# A nanobody against an archaeal orotate phosphoribosyltransferase

Let's begin with a threonine. It sits on a loop of our target, an archaeal orotate phosphoribosyltransferase, and the starting nanobody meets it with both side chains and backbone. Every structure and binding outcome here is a prediction from modeled complexes, with nothing measured.

Here is the target: MINPYENSIKNYVSIMLIQIKALKIKDESEDPFTYTSGNKGPIYVDNRKIISYPIFKNVIASFFAHILEFEIKEDITCIIGGETAGMSFAEHLADLLNKIYFYVRKQIKGYGIKSRLVGDLNMLKGKAVLIEDLITDGRSKISFIEGIRDNIECNHTLVVFDREQGGAAKLKKMGVTLHSLTTLKDTLKIGKEHNFFNSETYDYVQEYLQDPKSWSEKRNFEWFD

And here is the starting binder: QVQLQESGGGLVQAGGSLRLSCAASGRTYSINTMGWFRQAPGKEREFVAAVEVDDGRTYNADSVKGRFTISRDNAKNTVSLQMNSLKPEDTAVYYCAADEGEESLRDEWDYWGQGTQVTVSS

Predicted starting complex, target first:
């Protein structure tokens, strides 16, 4: 079944992420962001801001529900949020769909075999989906999926925003399909179309997205692996 | 909320060593990154070092690379900064900091300690 809202979802979410400044963009006249690694970049994403926008958060839950209906062919019974940012989105979606909610811990503290899932494990049944606010290189999502799979099958991850840093490919290798409401590439295109920034800024950020190392080296920014 | 408490500051002669410690308490399960910043009188606060909670990767500012080592105590939410070959230029208030963001910037973190004074005499 084809999702009849796909383009509307991308447009709505992309515009809102820019407007609430969950996605921040620097132009070439500004000093770029300095990440903790020391690397430079023109973009920064903080999707935690979304929780303070209740209409946007409600719409996101509805969009995730549409993905479950149209794009996921499995019968999903458990909605699982990643600690901490994914929990609010997953709980809201589970309430909307009257489905069973758990969250998955970032790590297990201590020794021995202990579940990373929080909730009443006697209620586990069927299959699960992982909900998150964003994915970058995918390392945290892989870890969450591993923690979930100790108890229940999980073959799908839903995120609000895909930074497009290889996470989808990594998840695919472990049999997990990534579904995102929008991507960095689509958000930049939509932002340009709505005049949030000019063509020069769009090209500057696109260059970074295509090859962050080359982008940095051209500008005499040191690159850290 | 997360509270951060520094310890280990003090006076030390140039060439000496000092070890700072920072204990985190409260809702520490959400912290992704811990680190140290410093501020000398009349200067802007600057990044010193950081460690990622999940995989233990560390980052150092160029000015302290090779002299300072950040480490995280496996016992829990404690981070230390071993400062060797100290110079008068290292004199500053040192702040422990923690960040919950999936991506961390060098100048925008969520939680900050009160600071501990490090003074390096010549």
């Amino acid at each position: 079944m084809i999702n009849p809202y796909e383009n509307s979802i991308k447009n709505y979410v992309s515009i809102m992420l820019i407007q609430i400044k969950a996605l921040k963009i620097k132009d070439e006249s500004e000093d770029p962001f300095t990440y903790t690694s020391g690397n430079k970049g023109p973009i920064y994403v903080d999707n935690r801001k979304i929780i303070s926008y209740p209409i946007f958060k409600n719409v996101i839950a509805s969009f995730f529900a549409h993905i479950l209906e149209f794009e996921i062919k499995e019968d999903i019974t458990c909605i699982i949020g990643g600690e901490t940012a994914g929990m609010s989105f997953a709980e809201h979606l589970a309430d909307l769909l009257n489905k069973i909610y758990f969250y998955v811990r970032k790590q297990i503290k201590g020794y021995g075999i202990k579940s990373r899932l929080v909730g009443d494990l006697n209620m586990l049944k069927g299959k699960a989906v992982l909900i998150e606010d964003l994915i970058t290189d995918g390392r945290s999502k892989i870890s969450f999926i591993e923690g979930i799979r100790d108890n229940i099958e999980c073959n799908h991850t839903l995120v609000v925003f895909d930074r497009e840093q290889g996470g989808a490919a990594k998840l695919k290798k472990m049999g997990v399909t990534l579904h995102s409401l929008t991507t960095l590439k689509d958000t930049l295109k939509i932002g340009k179309e709505h005049n949030f920034f000019n063509s020069e800024t769009y090209d500057y950020v696109q260059e970074y997205l295509q090859d962050p190392k080359s982008w940095s080296e051209k500008r005499n920014f040191e690159w850290f692996d | 909320q997360v509270q951060l408490q520094e310890s280990g500051g003090g006076l030390v002669q140039a060439g000496g060593s000092l070890r700072l410690s920072c204990a985190a308490s409260g809702r520490t399960y959400s912290i992704n990154t811990m680190g140290w910043f410093r501020q000398a009188p009349g200067k802007e606060r600057e990044f010193v070092a950081a460690v990622e909670v999940d995989d233990g990767r560390t980052y150092n500012a160029d000015s302290v690379k090779g002299r300072f080592t950040i480490s995280r105590d496996n016992a829990k939410n404690t981070v230390s900064l071993q400062m060797n070959s100290l110079k008068p230029e290292d004199t500053a208030v040192y702040y422990c900091a923690a960040d919950e963001g999936e991506e961390s910037l060098r100048d925008e973190w969520d939680y900050w300690g009160q600071g501990t004074q490090v003074t390096v005499s010549s």

We number straight along each chain, without an antibody scheme. That threonine is the target's T36, and the binder's CDR3 runs past it toward the target's Y44, K141 and R163. Each trial makes swaps in the parent sequence, our best design so far, and is compared with it.

## 1. D55Y and R106V

According to the structural model, D55Y with R106V sharply decreases binding. In the parent, CDR2's D55 forms a salt bridge with target R139, while CDR3's R106 lies against target T34 and T36 and hydrogen-bonds to their backbone. The variant finds no reliable pose. Both swaps remove a charge, but we cannot divide the blame. We keep the parent.

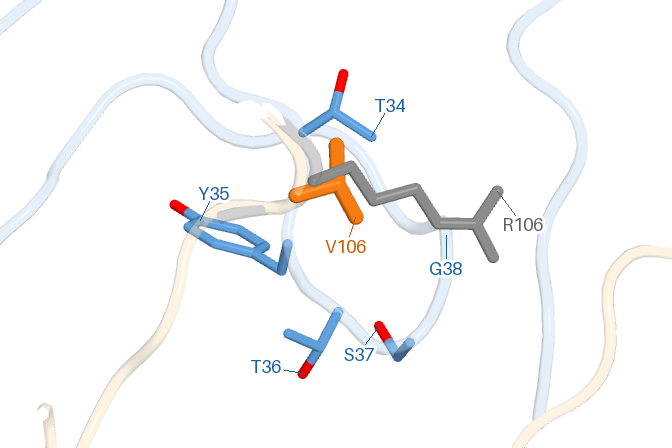
R106V beside target T34 to G38, with the old side chain gray, the new one orange and target residues blue. Dashes in these pictures mark polar contacts in a single prediction; the description keeps to bonds found in a majority of the models.

## 2. T28H and S104T

With T28H and S104T in place, the binder is predicted to outbind the parent sequence. Position 28, in CDR1, has no steady contact before or after, and CDR3's T104 keeps the serine's hydrogen bonds to target T36. Elsewhere, binder D54 gains a salt bridge with target K106 and binder E103 bonds to the backbone of target V45, while binder Y29 and F47 lose contacts.

Perhaps the branched threonine steadies the loop, but neither swap is isolated. Both go forward.

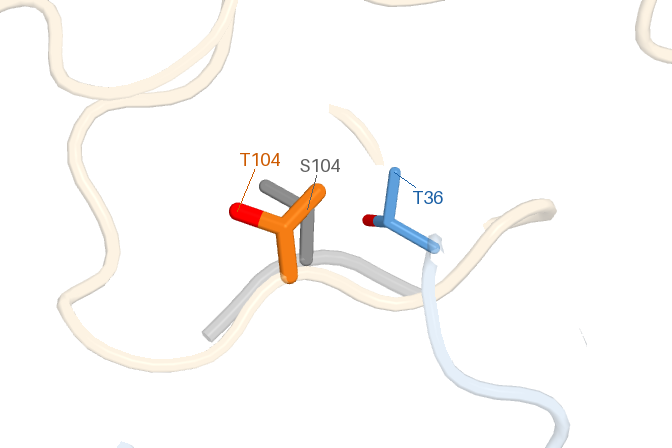
S104T beside target T36.

## 3. E103K and R106S

Engineered into the parent sequence, E103K and R106S are expected to loosen binding drastically. CDR3's E103 normally pairs with target R163 and hydrogen-bonds to target Y44 and V45. Lysine would plausibly be repelled by that arginine, but binder R106 is gone too, and no dependable pose emerges to separate the effects. We drop both.

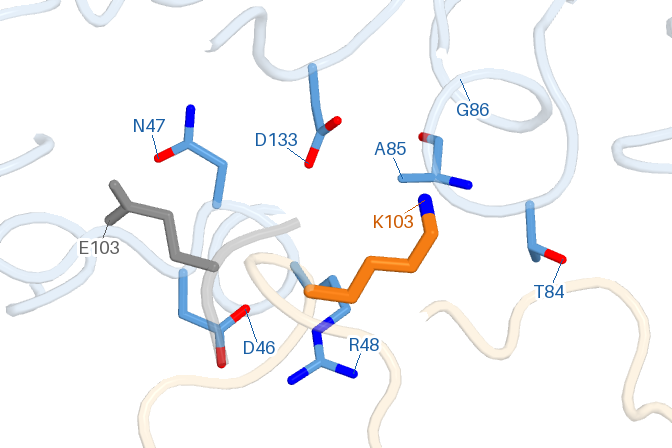
E103K laid onto the parent's pose, near target D46, R48, T84 and D133.

## 4. L105H

For L105H, the predicted binding outlook is negative. This CDR3 leucine nestles against target F33, Y35 and Y44, and histidine touches the same residues. So why the loss? These neighbors are all aromatic, and a polar imidazole probably pays more to leave water and join them. Leucine stays.

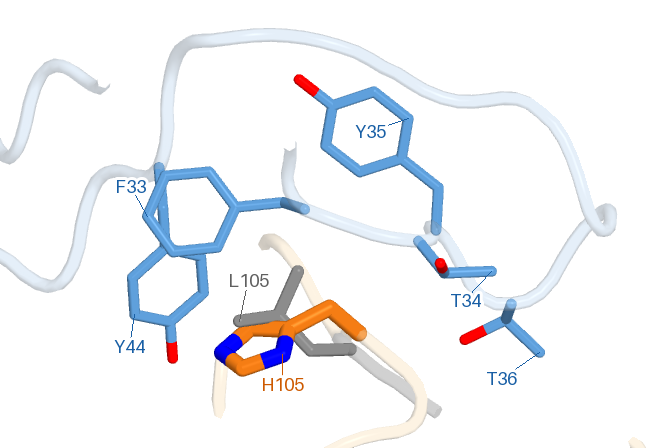
L105H among target F33, Y35 and Y44.

## 5. R57Y

The structural model has R57Y decreasing binding. This CDR2 arginine has no steady contact in the parent. Tyrosine only grazes target R139 and D225, while binder E102 loses its packing against target T136. The bulky ring may disturb the fit while adding little, and we leave it behind.

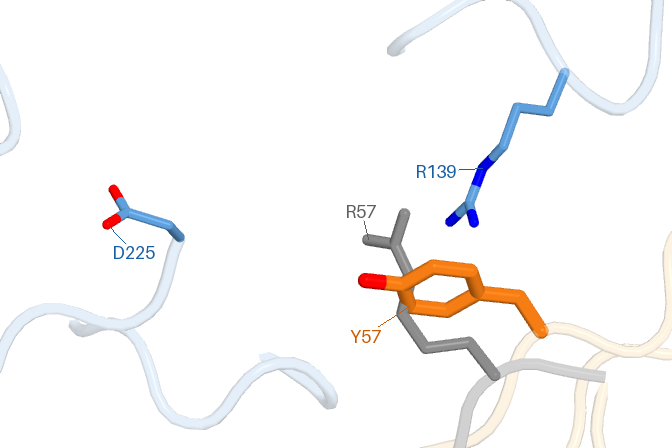
R57Y near target R139 and D225.

## 6. A50N

With A50N in place, the binder appears in the model to match the parent sequence. In CDR2, alanine brushes target T36 and asparagine rests more fully against it. Binder T104 also gains packing there but loses a hydrogen bond, and binder D54 loses its salt bridge to target K106. The gains and losses seem to cancel, so we keep alanine.

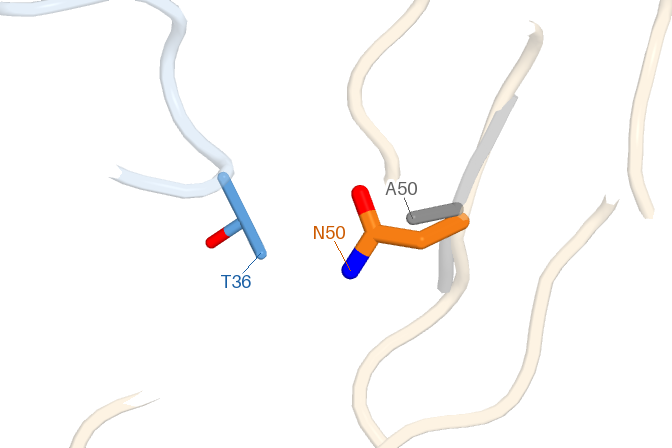
A50N beside target T36.

## 7. R57S

Introduced into the parent sequence, R57S preserves predicted binding. Neither side chain at this CDR2 position holds a steady contact. Set beside the tyrosine result, this suggests that the arginine is dispensable, though its replacement matters. The parent stands.

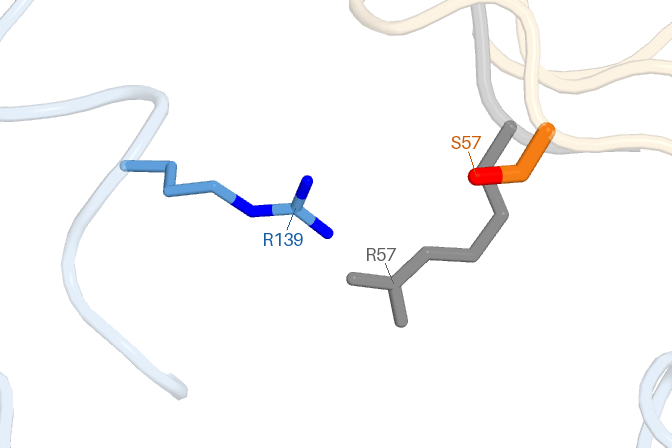
R57S near target R139.

## 8. S30G

The computed outlook for S30G is positive. This CDR1 serine only skims target T84 and K106, whereas glycine hydrogen-bonds to T84 through its backbone. Binder D54 also settles against target S140, although binder E100 gives up its salt bridge with target R48. Glycine allows backbone angles that other residues resist, which may let the loop approach more closely. We carry it forward.

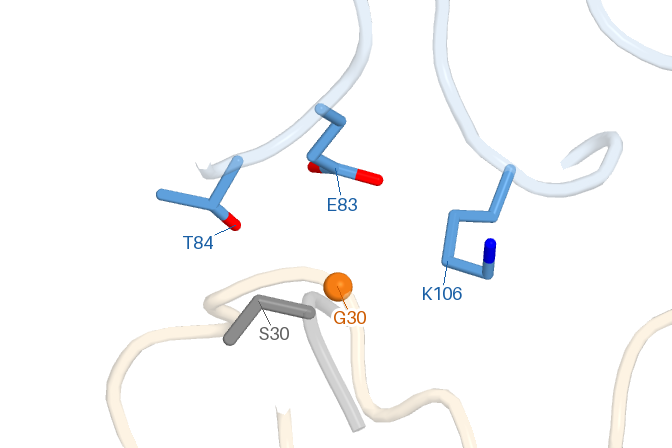
S30G near target E83, T84 and K106.

## 9. H28D and T104Y

According to the model, H28D with T104Y greatly decreases binding. Binder H28 by now packs and hydrogen-bonds with target K109, and aspartate holds no steady contact. Tyrosine at binder position 104 touches target T36 but loses the threonine's hydrogen bonds. Binder G30 and R57 lose bonds too, and binder E102 comes near the like-charged target E132.

A large ring may push CDR3 out of register, though either swap could be responsible. Neither is kept.

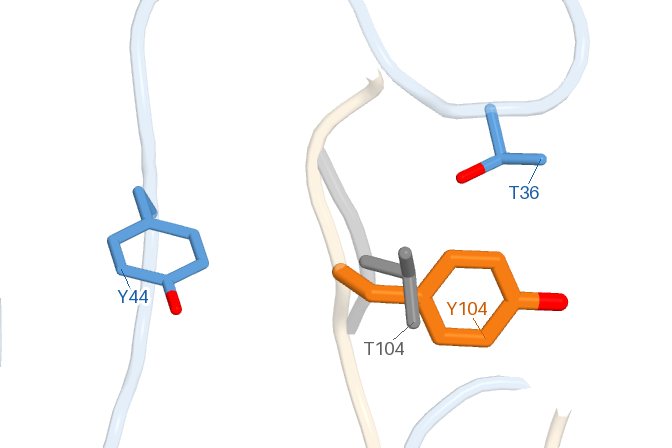
T104Y near target T36 and Y44.

## 10. Y29L

With Y29L in place, the binder is expected to outbind the parent sequence. The backbone hydrogen bond from this CDR1 position moves from target T84 to target E83, and binder E100 picks up a bond to T84. Since these gains do not involve leucine's side chain, its smaller size may simply let the loops seat better. Leucine joins the parent.

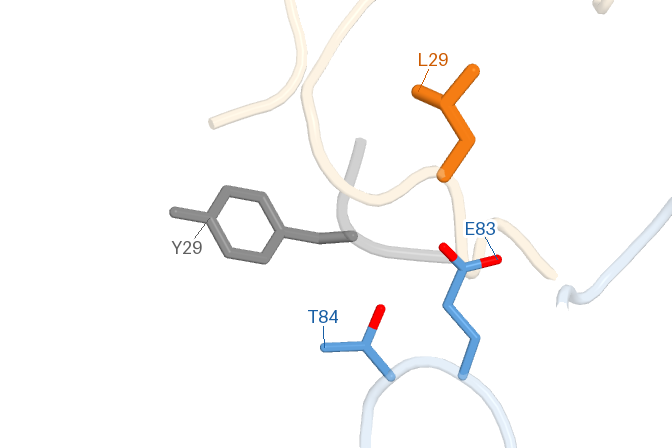
Y29L beside target E83 and T84.

## 11. I31T and E102D

Built into the parent sequence, I31T and E102D severely loosen modeled binding. CDR1's I31 makes only glancing contact with target K106. CDR3's E102 does much more, lying against target L134, hydrogen-bonding to T136 and S140, and pairing with K141.

Aspartate keeps the charge but is a carbon shorter, so it may fall short of those partners. With two swaps and no trustworthy pose, that remains a guess. We discard both.

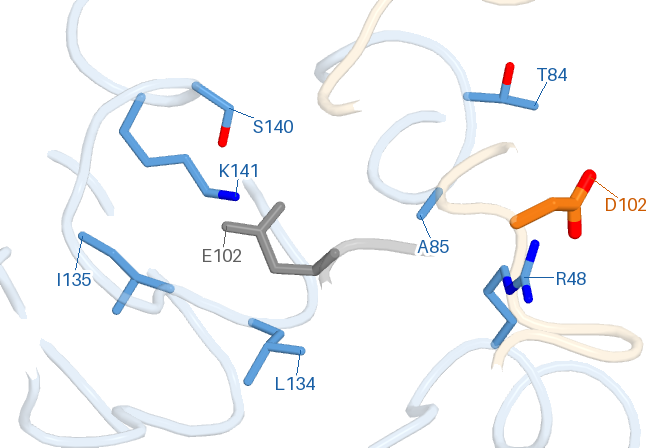
E102D laid onto the parent's pose, near target L134, S140 and K141.

## 12. R106E

For R106E, the predicted outlook is strongly negative. Glutamate keeps the backbone pairing and packing with target T34 but loses arginine's hold on target T36. Binder F47 gains contact with T36, while binder H28, E100 and E103 all lose hydrogen bonds.

Here we see a swap at 106 alone. Arginine's long, hydrogen-bond-donating side chain probably secures this loop, which would also fit the valine and serine variants. Arginine stays.

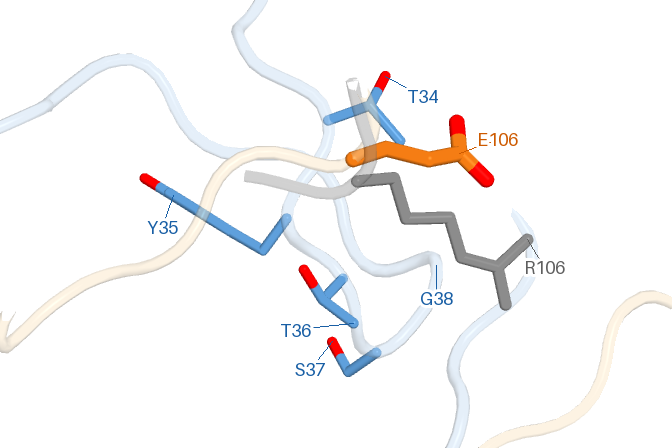
R106E beside target T34 to G38.

## 13. E100L and R106N

The structural model says E100L with R106N decreases binding steeply. Both sit in CDR3. Leucine cannot make glutamate's side-chain hydrogen bond to target T84, and asparagine lacks arginine's reach along target T34 and T36. No convincing pose remains. Losing R106 may be enough, so we learn little about position 100 and keep the parent.

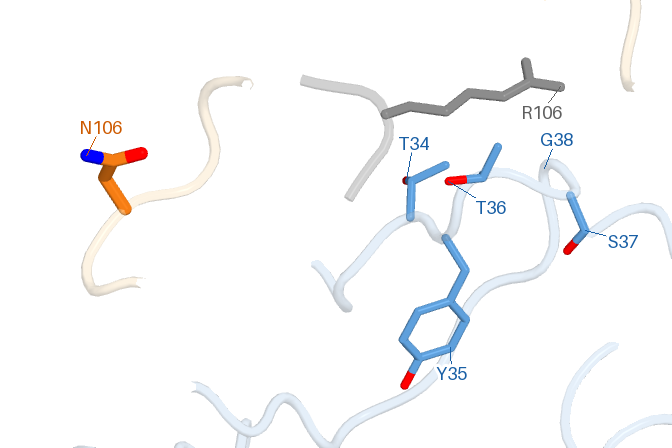
R106N laid onto the parent's pose, beside target T34 to G38.

## 14. W109F

With W109F in place, the binder is predicted to match the parent sequence. Neither aromatic residue at this CDR3 position makes steady contact with the target. Binder D54 loses its packing against target R139, apparently at little cost. We retain tryptophan.

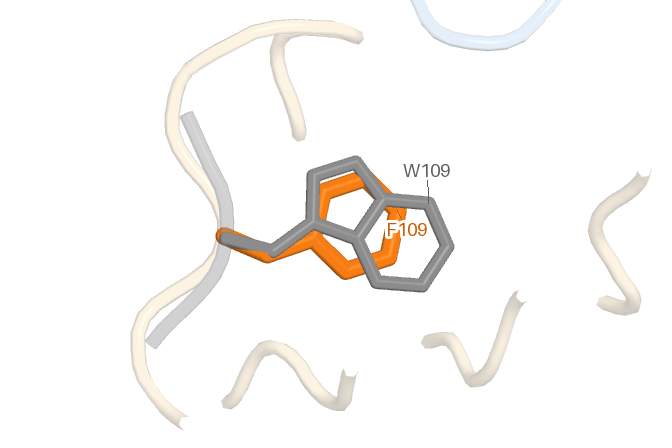
W109F, with no target residue close enough to draw.

## 15. D107N

Placed in the parent sequence, D107N preserves computed binding. Although it neighbors binder R106 in CDR3, this position has no steady target contact with either side chain. Its charge seems unimportant to the interface, and the parent is unchanged.

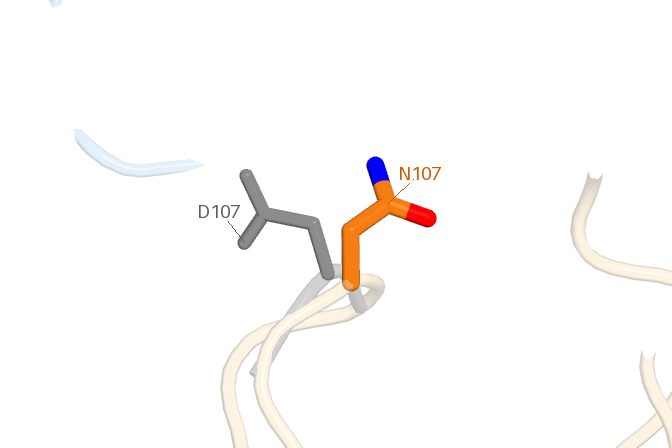
D107N, with no target residue near enough to show.

## 16. Y59P

The modeled outlook for Y59P is neutral. Proline rests against target T36 and S37, as this CDR2 tyrosine does. Binder N74 gains contact with target Q107, while binder N32 and D54 lose their bonds to target K106, and D54 slips off target R139. The contacts don't explain why this comes out even. We stay with tyrosine.

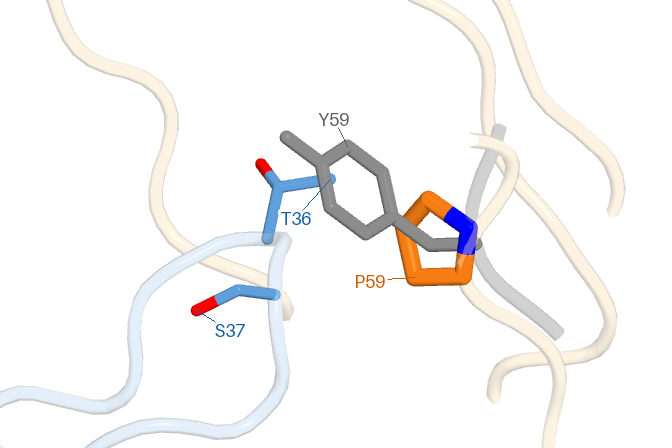
Y59P beside target T36 and S37.

## 17. G30R and D110S

According to the model, G30R with D110S greatly decreases binding. In CDR1, glycine now sits lightly by target E83, T84 and K106. Arginine presses against target E83, T84 and A85, and binder H28 loses its hold on target E83 and M87. In CDR3, the D110 salt bridge to target R48 becomes a hydrogen bond from serine.

Crowding in CDR1, the lost charge pair, or both could explain this. We keep neither swap.

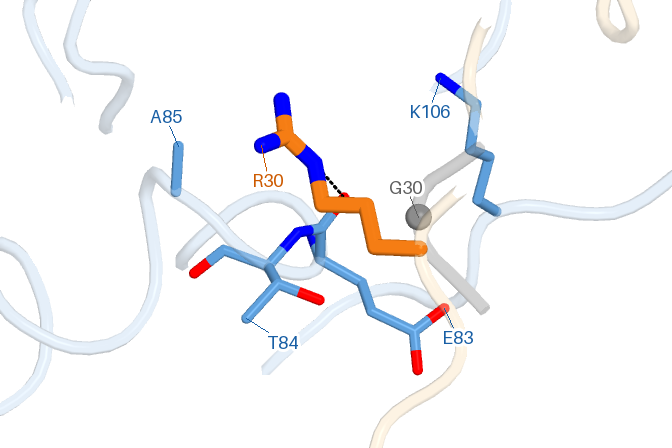
G30R near target E83, T84, A85 and K106.

## What this target wants

Our best design carries T28H, Y29L, S30G and S104T, and is predicted to bind far better than the start, with a confidently modeled interface.

Here is its sequence: QVQLQESGGGLVQAGGSLRLSCAASGRHLGINTMGWFRQAPGKEREFVAAVEVDDGRTYNADSVKGRFTISRDNAKNTVSLQMNSLKPEDTAVYYCAADEGEETLRDEWDYWGQGTQVTVSS

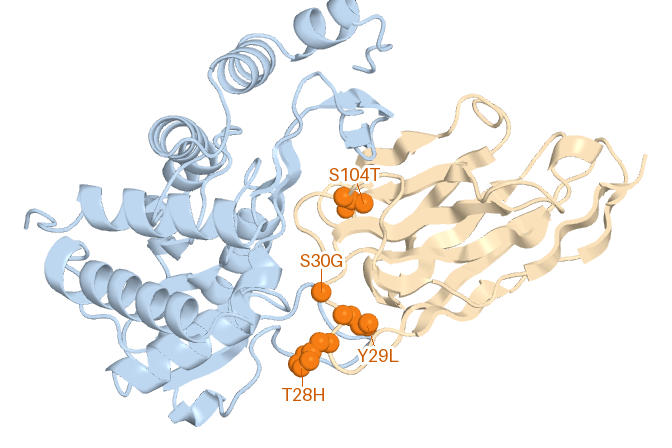
The final complex, with the target pale blue, the binder pale orange and side chains that differ from the start as orange spheres.

So what do the predictions favor? CDR3 appears to carry the interface. They favor arginine at binder position 106, along target T34 and T36, and hydrophobic leucine at 105, against target F33, Y35 and Y44. A small residue at 104, threonine in our best design, keeps the backbone paired with target T36.

Around that core, the models place binder acids against target bases: E102 with K141, E103 with R163, D110 with R48, D54 with K106, and E52 and D55 with R139. These look worth preserving, though none was swapped alone.

In CDR1, the predictions favor glycine at 30 and leucine at 29, close to target E83 and T84. Binder H28 ends up against target E83, M87 and Y103, although its own contribution is never isolated. Binder positions 50, 59, 107 and 109 tolerate the swaps tried, and 57 tolerates serine.

They argue against replacing binder R106, or putting histidine at 105 or tyrosine at 57. More tentatively, since these swaps come in pairs, avoid shortening E102, reversing the charge of E103, or adding bulk at 30 or 104.